# A minibinder against a DinB family protein

The target was a DinB family protein from Dyadobacter.

Target sequence: MKEYFHRLFSFNDWANKSIIGCLIENNVRHEQIIKLTSHLLHAQHNWYKRLVNQQNDTPVWEVLPLEQMLAYSDKNTQQWLNYLQLHDENDFKRVISYFNLKGLHCSNEIQDILTHVVNHSTYHRGQVALFIREHGFAPPSTDQIMYATLFSKTFE

Starting binder sequence: SRAEDRLIREFERDLRAIREEARQVPPDDVFNFKRLYMRAQGLLVRIVEAIWGSDNPRFIRQLRRLARRVRRLIRRLARKTAAAKAS

Computed backbone of the complex, before any changes:
Amino acid sequence: MKEYFHRLFSFNDWANKSIIGCLIENNVRHEQIIKLTSHLLHAQHNWYKRLVNQQNDTPVWEVLPLEQMLAYSDKNTQQWLNYLQLHDENDFKRVISYFNLKGLHCSNEIQDILTHVVNHSTYHRGQVALFIREHGFAPPSTDQIMYATLFSKTFE
Amino acid sequence: SRAEDRLIREFERDLRAIREEARQVPPDDVFNFKRLYMRAQGLLVRIVEAIWGSDNPRFIRQLRRLARRVRRLIRRLARKTAAAKAS
Repeated sequence: MKEYFHRLFSFNDWANKSIIGCLIENNVRHEQIIKLTSHLLHAQHNWYKRLVNQQNDTPVWEVLPLEQMLAYSDKNTQQWLNYLQLHDENDFKRVISYFNLKGLHCSNEIQDILTHVVNHSTYHRGQVALFIREHGFAPPSTDQIMYATLFSKTFE
Repeated sequence: SRAEDRLIREFERDLRAIREEARQVPPDDVFNFKRLYMRAQGLLVRIVEAIWGSDNPRFIRQLRRLARRVRRLIRRLARKTAAAKAS
């Protein structure tokens, strides 16, 4: 399970950076695209803050400058991979409590939060890819099976 | 086919463009080395998609050779990025 989550977050990093790289290379700065891409990065950071019991003041819809997104994505992933390295399956079954964005008290197993972080990014990458296409650019392929193919020892 | 040959030339042109731009990046420019690294990975994705979409053995062999060249560029850009961070 620990190795699975490590691979899943490594996929998520590659996929997020593939989207960001596309935006940079094509100078795509449309408001909705930048806002959605900023959101998926902030959400990943904010979930980490909840997990480590730190107060989070960053609004989830705050706009990031495009030039900062690669470094921010790197930092987010390093925090999560470090967490995964230091913990195991017993830790992942532990329940944490927090208040959601509506102020409601919530409790979830850490393993469901880990899955949610990646699924949430996948959801919003789909939205970003649709808007990239609507604006006349070719969105990158970010399918998990493409990631598995690129980083499989058997591909070469 | 003519379409297959055209696609190979397009990929080769894209590879050369990434190499040329990388030579112009200052050694301490982490941002641009990371950007080119991601661009090279994007090229590799397109090559793999072309392999998946073909049943022509000659074309697939050409694409696999090109993919190996792109992988070498990706590794070089990763080293350049690491060196830029250290400067």

All structures and effects on binding described here were predicted by computer, and none was measured at the bench.

## Helix 2 and its neighbor

The first mutant, R39L+Q41F+L44Q+R68L, had a strongly negative predicted effect relative to the starting design, which remained the template. In the binder's helix 2, R39 had formed a salt bridge with target E25, Q41 had grazed target W14 and F151, and L44 had rested against target L150. Binder R68, in helix 3, had lain against target E156. The mutant could not be placed reliably, so its contacts were unknown. Removing a charge pair and putting an amide against a leucine were both plausible costs, but no single mutation could be blamed.

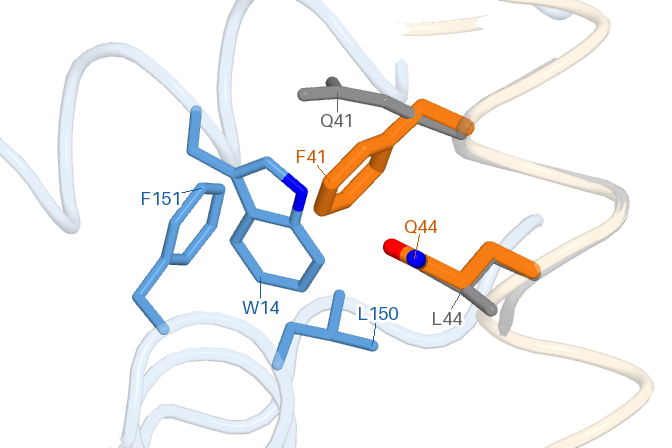
Q41F and L44Q laid onto the template's pose near target W14, L150 and F151, with old side chains in gray, new ones in orange and target residues in blue. These views use one predicted model apiece and draw its polar contacts as dashes; some don't hold up in repeat predictions, and the text doesn't count them.

## The start of helix 2

F31R came next, and its predicted effect was also strongly negative. The binder's phenylalanine had leaned on target I24 and E67, whereas the arginine mutant had no dependable binding mode. A nearby glutamate might seem to invite a positive charge, but the ring probably mattered as a nonpolar cover for the isoleucine and the glutamate's methylenes.

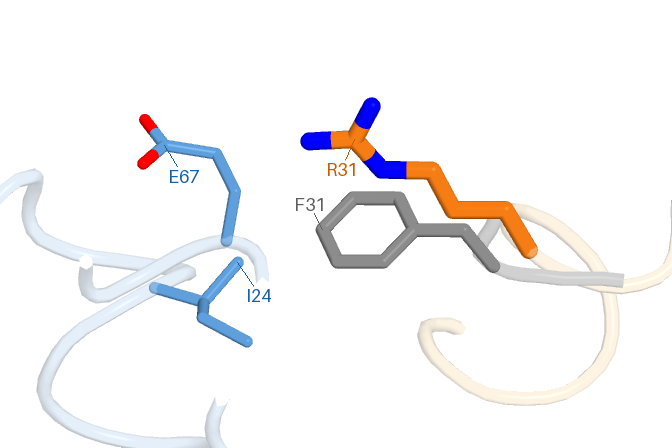
F31R beside target I24 and E67.

The opposite charge, F31E, gave a large negative predicted effect too. Again the complex could not be modelled with confidence. Repulsion from target E67 may have contributed, but since both charges fared badly, loss of the ring against target I24 was the simpler reading.

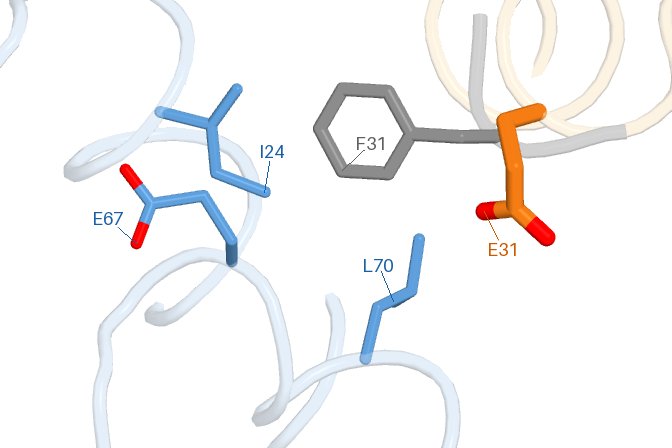
F31E with target I24, E67 and L70.

With the neutral amide of F31N, the predicted effect was still sharply negative. The asparagine kept no lasting contact with target I24, E67 or anything else on the target. Taken together, these substitutions suggested that the site needed a large hydrophobic surface, and that avoiding charge was not enough.

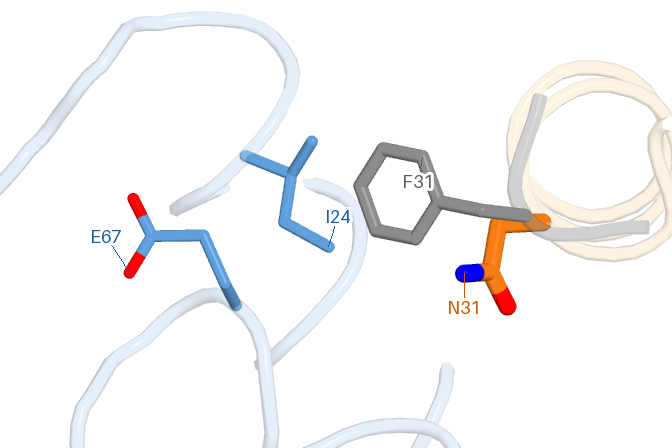
F31N next to target I24 and E67.

## Along the face of helix 2

R35H+Q41E+V48I+W52F had a strongly negative predicted effect. In the template, binder R35 lay across target I24 and paired with target E25, while binder Q41 brushed the target's aromatic W14 and F151. Farther along, binder V48 met target M146 and F155, and binder W52 met target M146 and T149. No trustworthy pose emerged for the mutant. A lost salt bridge, a carboxylate beside aromatic rings or an altered fit around the methionine could each have been responsible.

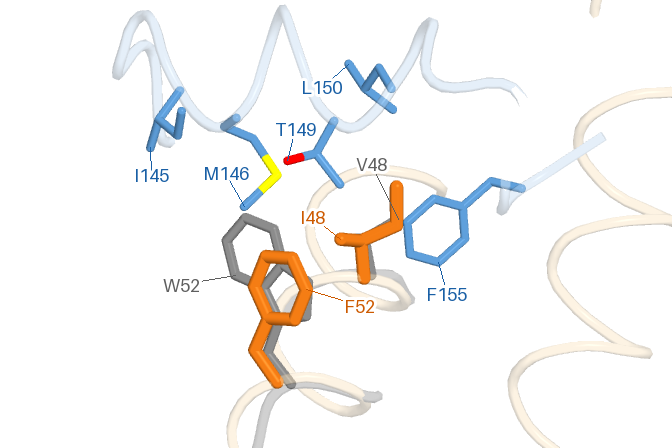
V48I and W52F among target I145, M146, T149, L150 and F155.

For K34Y, the predicted effect was negative, leaving the starting design as the template. The binder's lysine had made a salt bridge with target D74. Tyrosine hydrogen-bonded to that aspartate instead and settled against target K17 and L70. The contacts alone did not explain the decline, but they showed that touching more of the target need not improve a design.

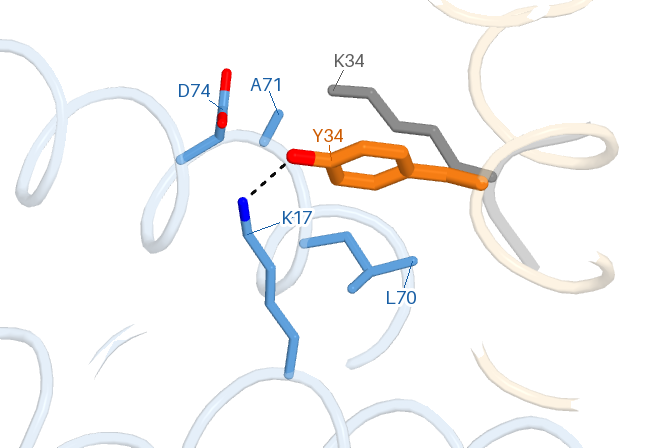
K34Y with target K17, L70, A71 and D74.

M38W had a positive predicted effect, and this mutant became the template. The binder's methionine had sat against target K17 and S18. Tryptophan kept those partners and also reached target W14 and L70, so the broad, rigid indole probably filled a surface that methionine had covered only in part. The salt bridge from binder K34 to target D74 disappeared, apparently an affordable loss.

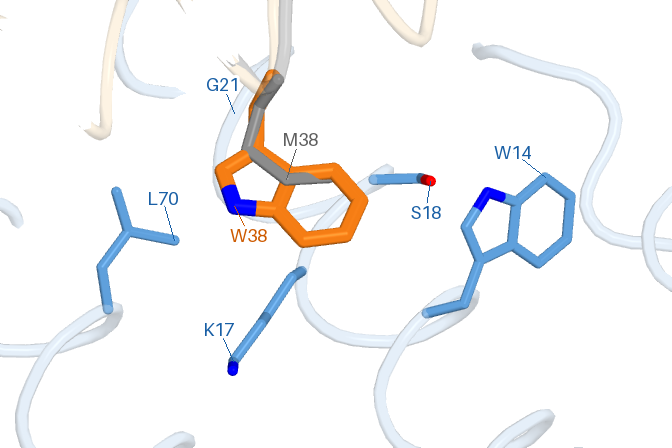
M38W among target W14, K17, S18, G21 and L70.

On that background, D5E+Q41M+N56D+K80R was positive in its predicted effect, and all four mutations were carried forward. Only binder position 41 touched the target steadily, trading glutamine's hydrogen bond to target W14 for methionine's nonpolar contact with the same residue. Binder positions 5 in helix 1, 56 in a loop and 80 in helix 3 had no persistent contact before or after. A flexible thioether suits an aromatic neighbor, which made Q41M the likeliest contributor, although it was never tested alone.

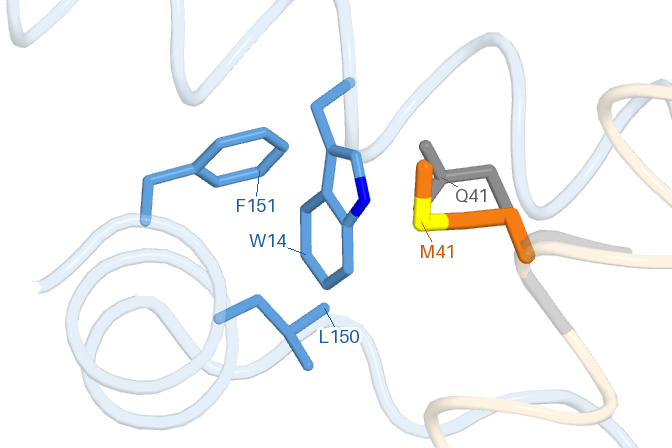
Q41M facing target W14, L150 and F151.

## The edge near target D74

The predicted effect of K85M was neutral, and the template kept its lysine. This residue, near the end of the binder's helix 3, had formed a salt bridge with target D74, while methionine found no stable partner. The pair seemed to contribute little, as is common for salt bridges that compete with water.

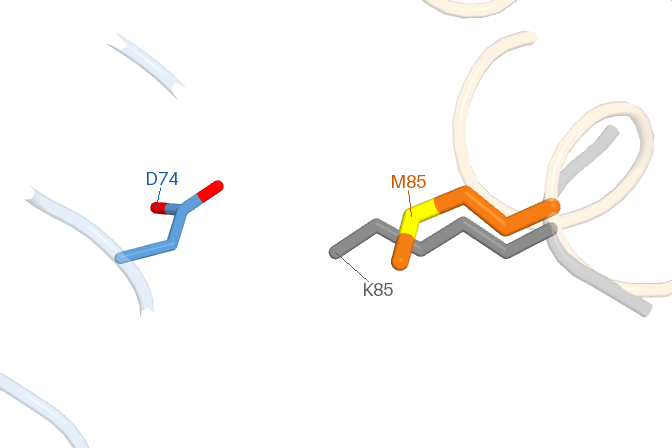
K85M and target D74.

Reversing a charge with K34E produced a positive predicted effect and a new template. Binder K34, already without its salt bridge, had only skimmed target L70, A71 and D74, and the glutamate merely grazed L70. These contacts did not account for the gain. A longer-range attraction to target K17 was conceivable, but no such salt bridge appeared in this mutant.

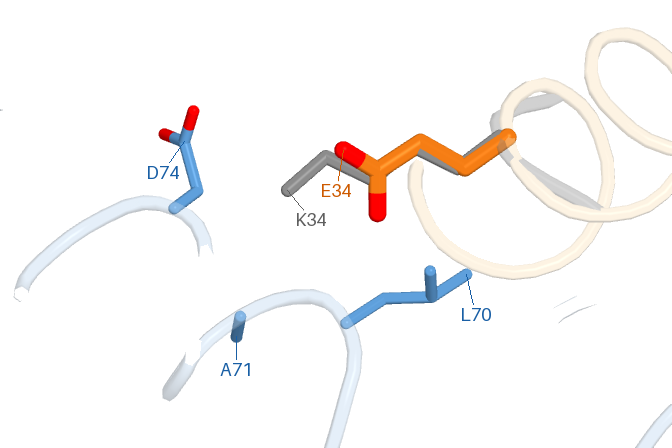
K34E near target L70, A71 and D74.

## The hydrophobic patch and its polar flanks

R35A+M41F+R71S+K85E had a large negative predicted effect. Alanine at binder position 35 gave up the salt bridge to target E25 and most of the contact with target I24. Binder R71 had reached from helix 3 to hydrogen-bond with the backbone of target L150 and lie against target F155, whereas serine only brushed F155. Binder E85 lost the pairing with target D74. Binder F41 actually extended its contact from target W14 to L150 and F151, so any benefit there was presumably outweighed, perhaps by the loss of the arginines.

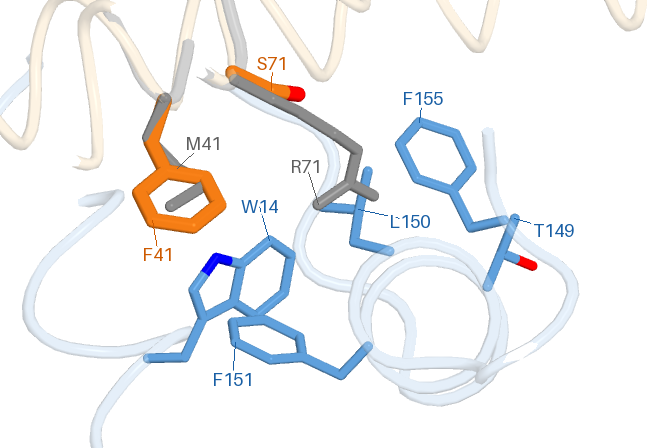
M41F and R71S with target W14, T149, L150, F151 and F155.

The predicted effect of R35H+L44F+V45E+R71N was likewise strongly negative. It replaced the same two binder arginines, enlarged the side chain facing target L150, and introduced a charge where binder V45 had nestled against target S141 and M146. Burying a carboxylate there would probably be costly, but the mutant's placement was too uncertain to show what happened.

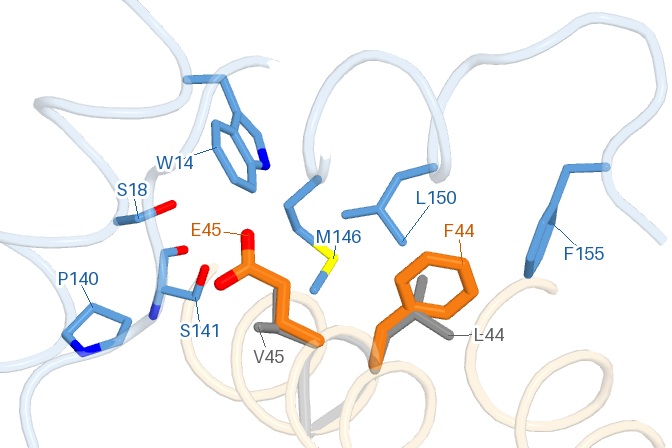
V45E and L44F laid onto the template's pose, with target residues including S141, M146, L150 and F155.

E34A+R39Y+L44M+K85R gave a negative predicted effect. Binder Y39 still lay against target E25 but could not reproduce arginine's salt bridge, and binder M44 contacted target F155 instead of L150. Binder R85 kept only a glancing contact with target D74, while A34, like the glutamate before it, scarcely reached target L70. The lost charge pair with E25 was a reasonable suspect, though it could not be separated from the other changes.

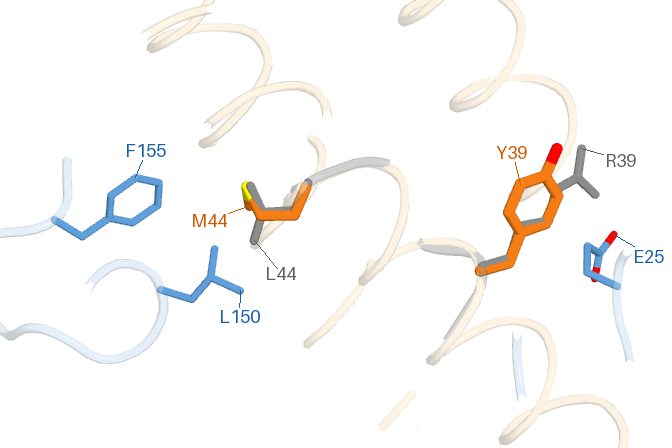
L44M and R39Y with target E25, L150 and F155.

## Around target W14

For R2A+R19I+E34K+M41Q, the predicted effect was negative. Binder positions 2 and 19, in helix 1, made no sustained target contact in either form. The other mutations restored starting residues: binder K34 skimmed target L70 and A71, and binder Q41 again hydrogen-bonded to target W14 in place of methionine's packing. The result agreed with the earlier gains involving these positions, without isolating either.

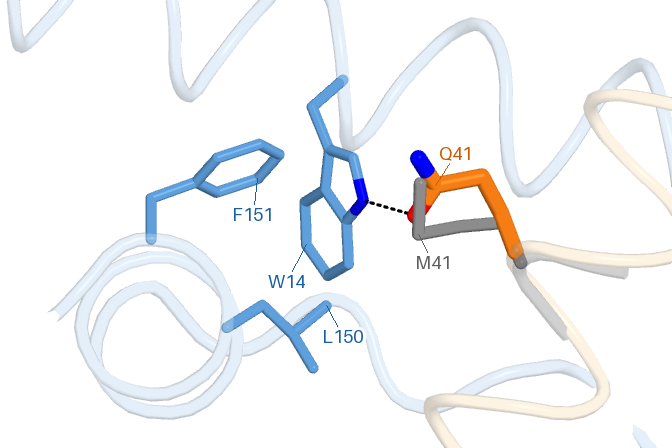
M41Q beside target W14, L150 and F151.

F31Y+W38F+L44A+R64H also had a negative predicted effect. Binder Y31 preserved the ring's contacts with target I24 and E67. The smaller F38 held on to target W14 and K17 but lost S18 and L70, binder A44 hardly reached target L150, and binder H64 dropped a faint contact with target E156.

Unmutated binder residues changed partners as well. M41 shifted from target W14 to F151, R71 lost its hydrogen bond to the target backbone, and E34 gained a salt bridge with target K17 while approaching the like-charged target D74. Shrinking the side chains at 38 and 44 may have let the binder settle into a poorer fit.

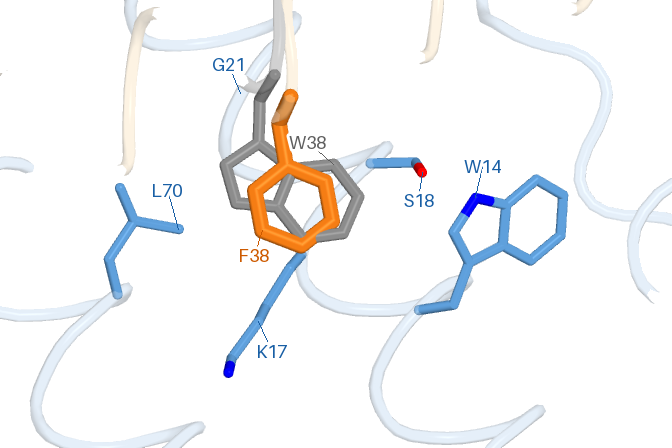
W38F among target W14, K17, S18, G21 and L70.

## The whole interface

The best design was the template established by K34E, which carried D5E+K34E+M38W+Q41M+N56D+K80R. Relative to the start, the combined predicted effect was strongly positive, and the interface was modelled with confidence.

Final binder sequence: SRAEERLIREFERDLRAIREEARQVPPDDVFNFERLYWRAMGLLVRIVEAIWGSDDPRFIRQLRRLARRVRRLIRRLARRTAAAKAS

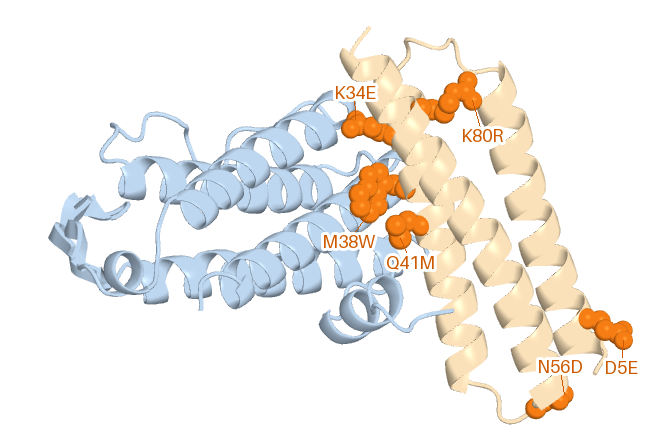
The final complex, with the target in pale blue, the binder in pale orange and side chains that differ from the start as orange spheres.

The predictions favored a binder that presented a long hydrophobic face on helix 2. That meant an aromatic ring at 31 against target I24 and E67, and tryptophan at 38 spanning target W14, K17, S18 and L70, both supported by single mutations. With less direct evidence, it also meant methionine at 41 against target W14, and nonpolar L44, V45, V48 and W52 over the target patch around M146, L150 and F155.

Around that face, the favored designs kept binder R35 and R39 paired with target E25, and binder R71 bonded to the backbone of target L150, although these arginines were only ever changed alongside other residues. Glutamate was preferred to lysine at binder position 34 with W38 in place, while the salt bridge from binder K85 appeared dispensable. The predictions argued most directly against charged or small polar residues at binder position 31 and, in the starting background, tyrosine at 34. They also disfavored combinations that removed the flanking arginines, shrank the central side chains or put polar groups into the hydrophobic face.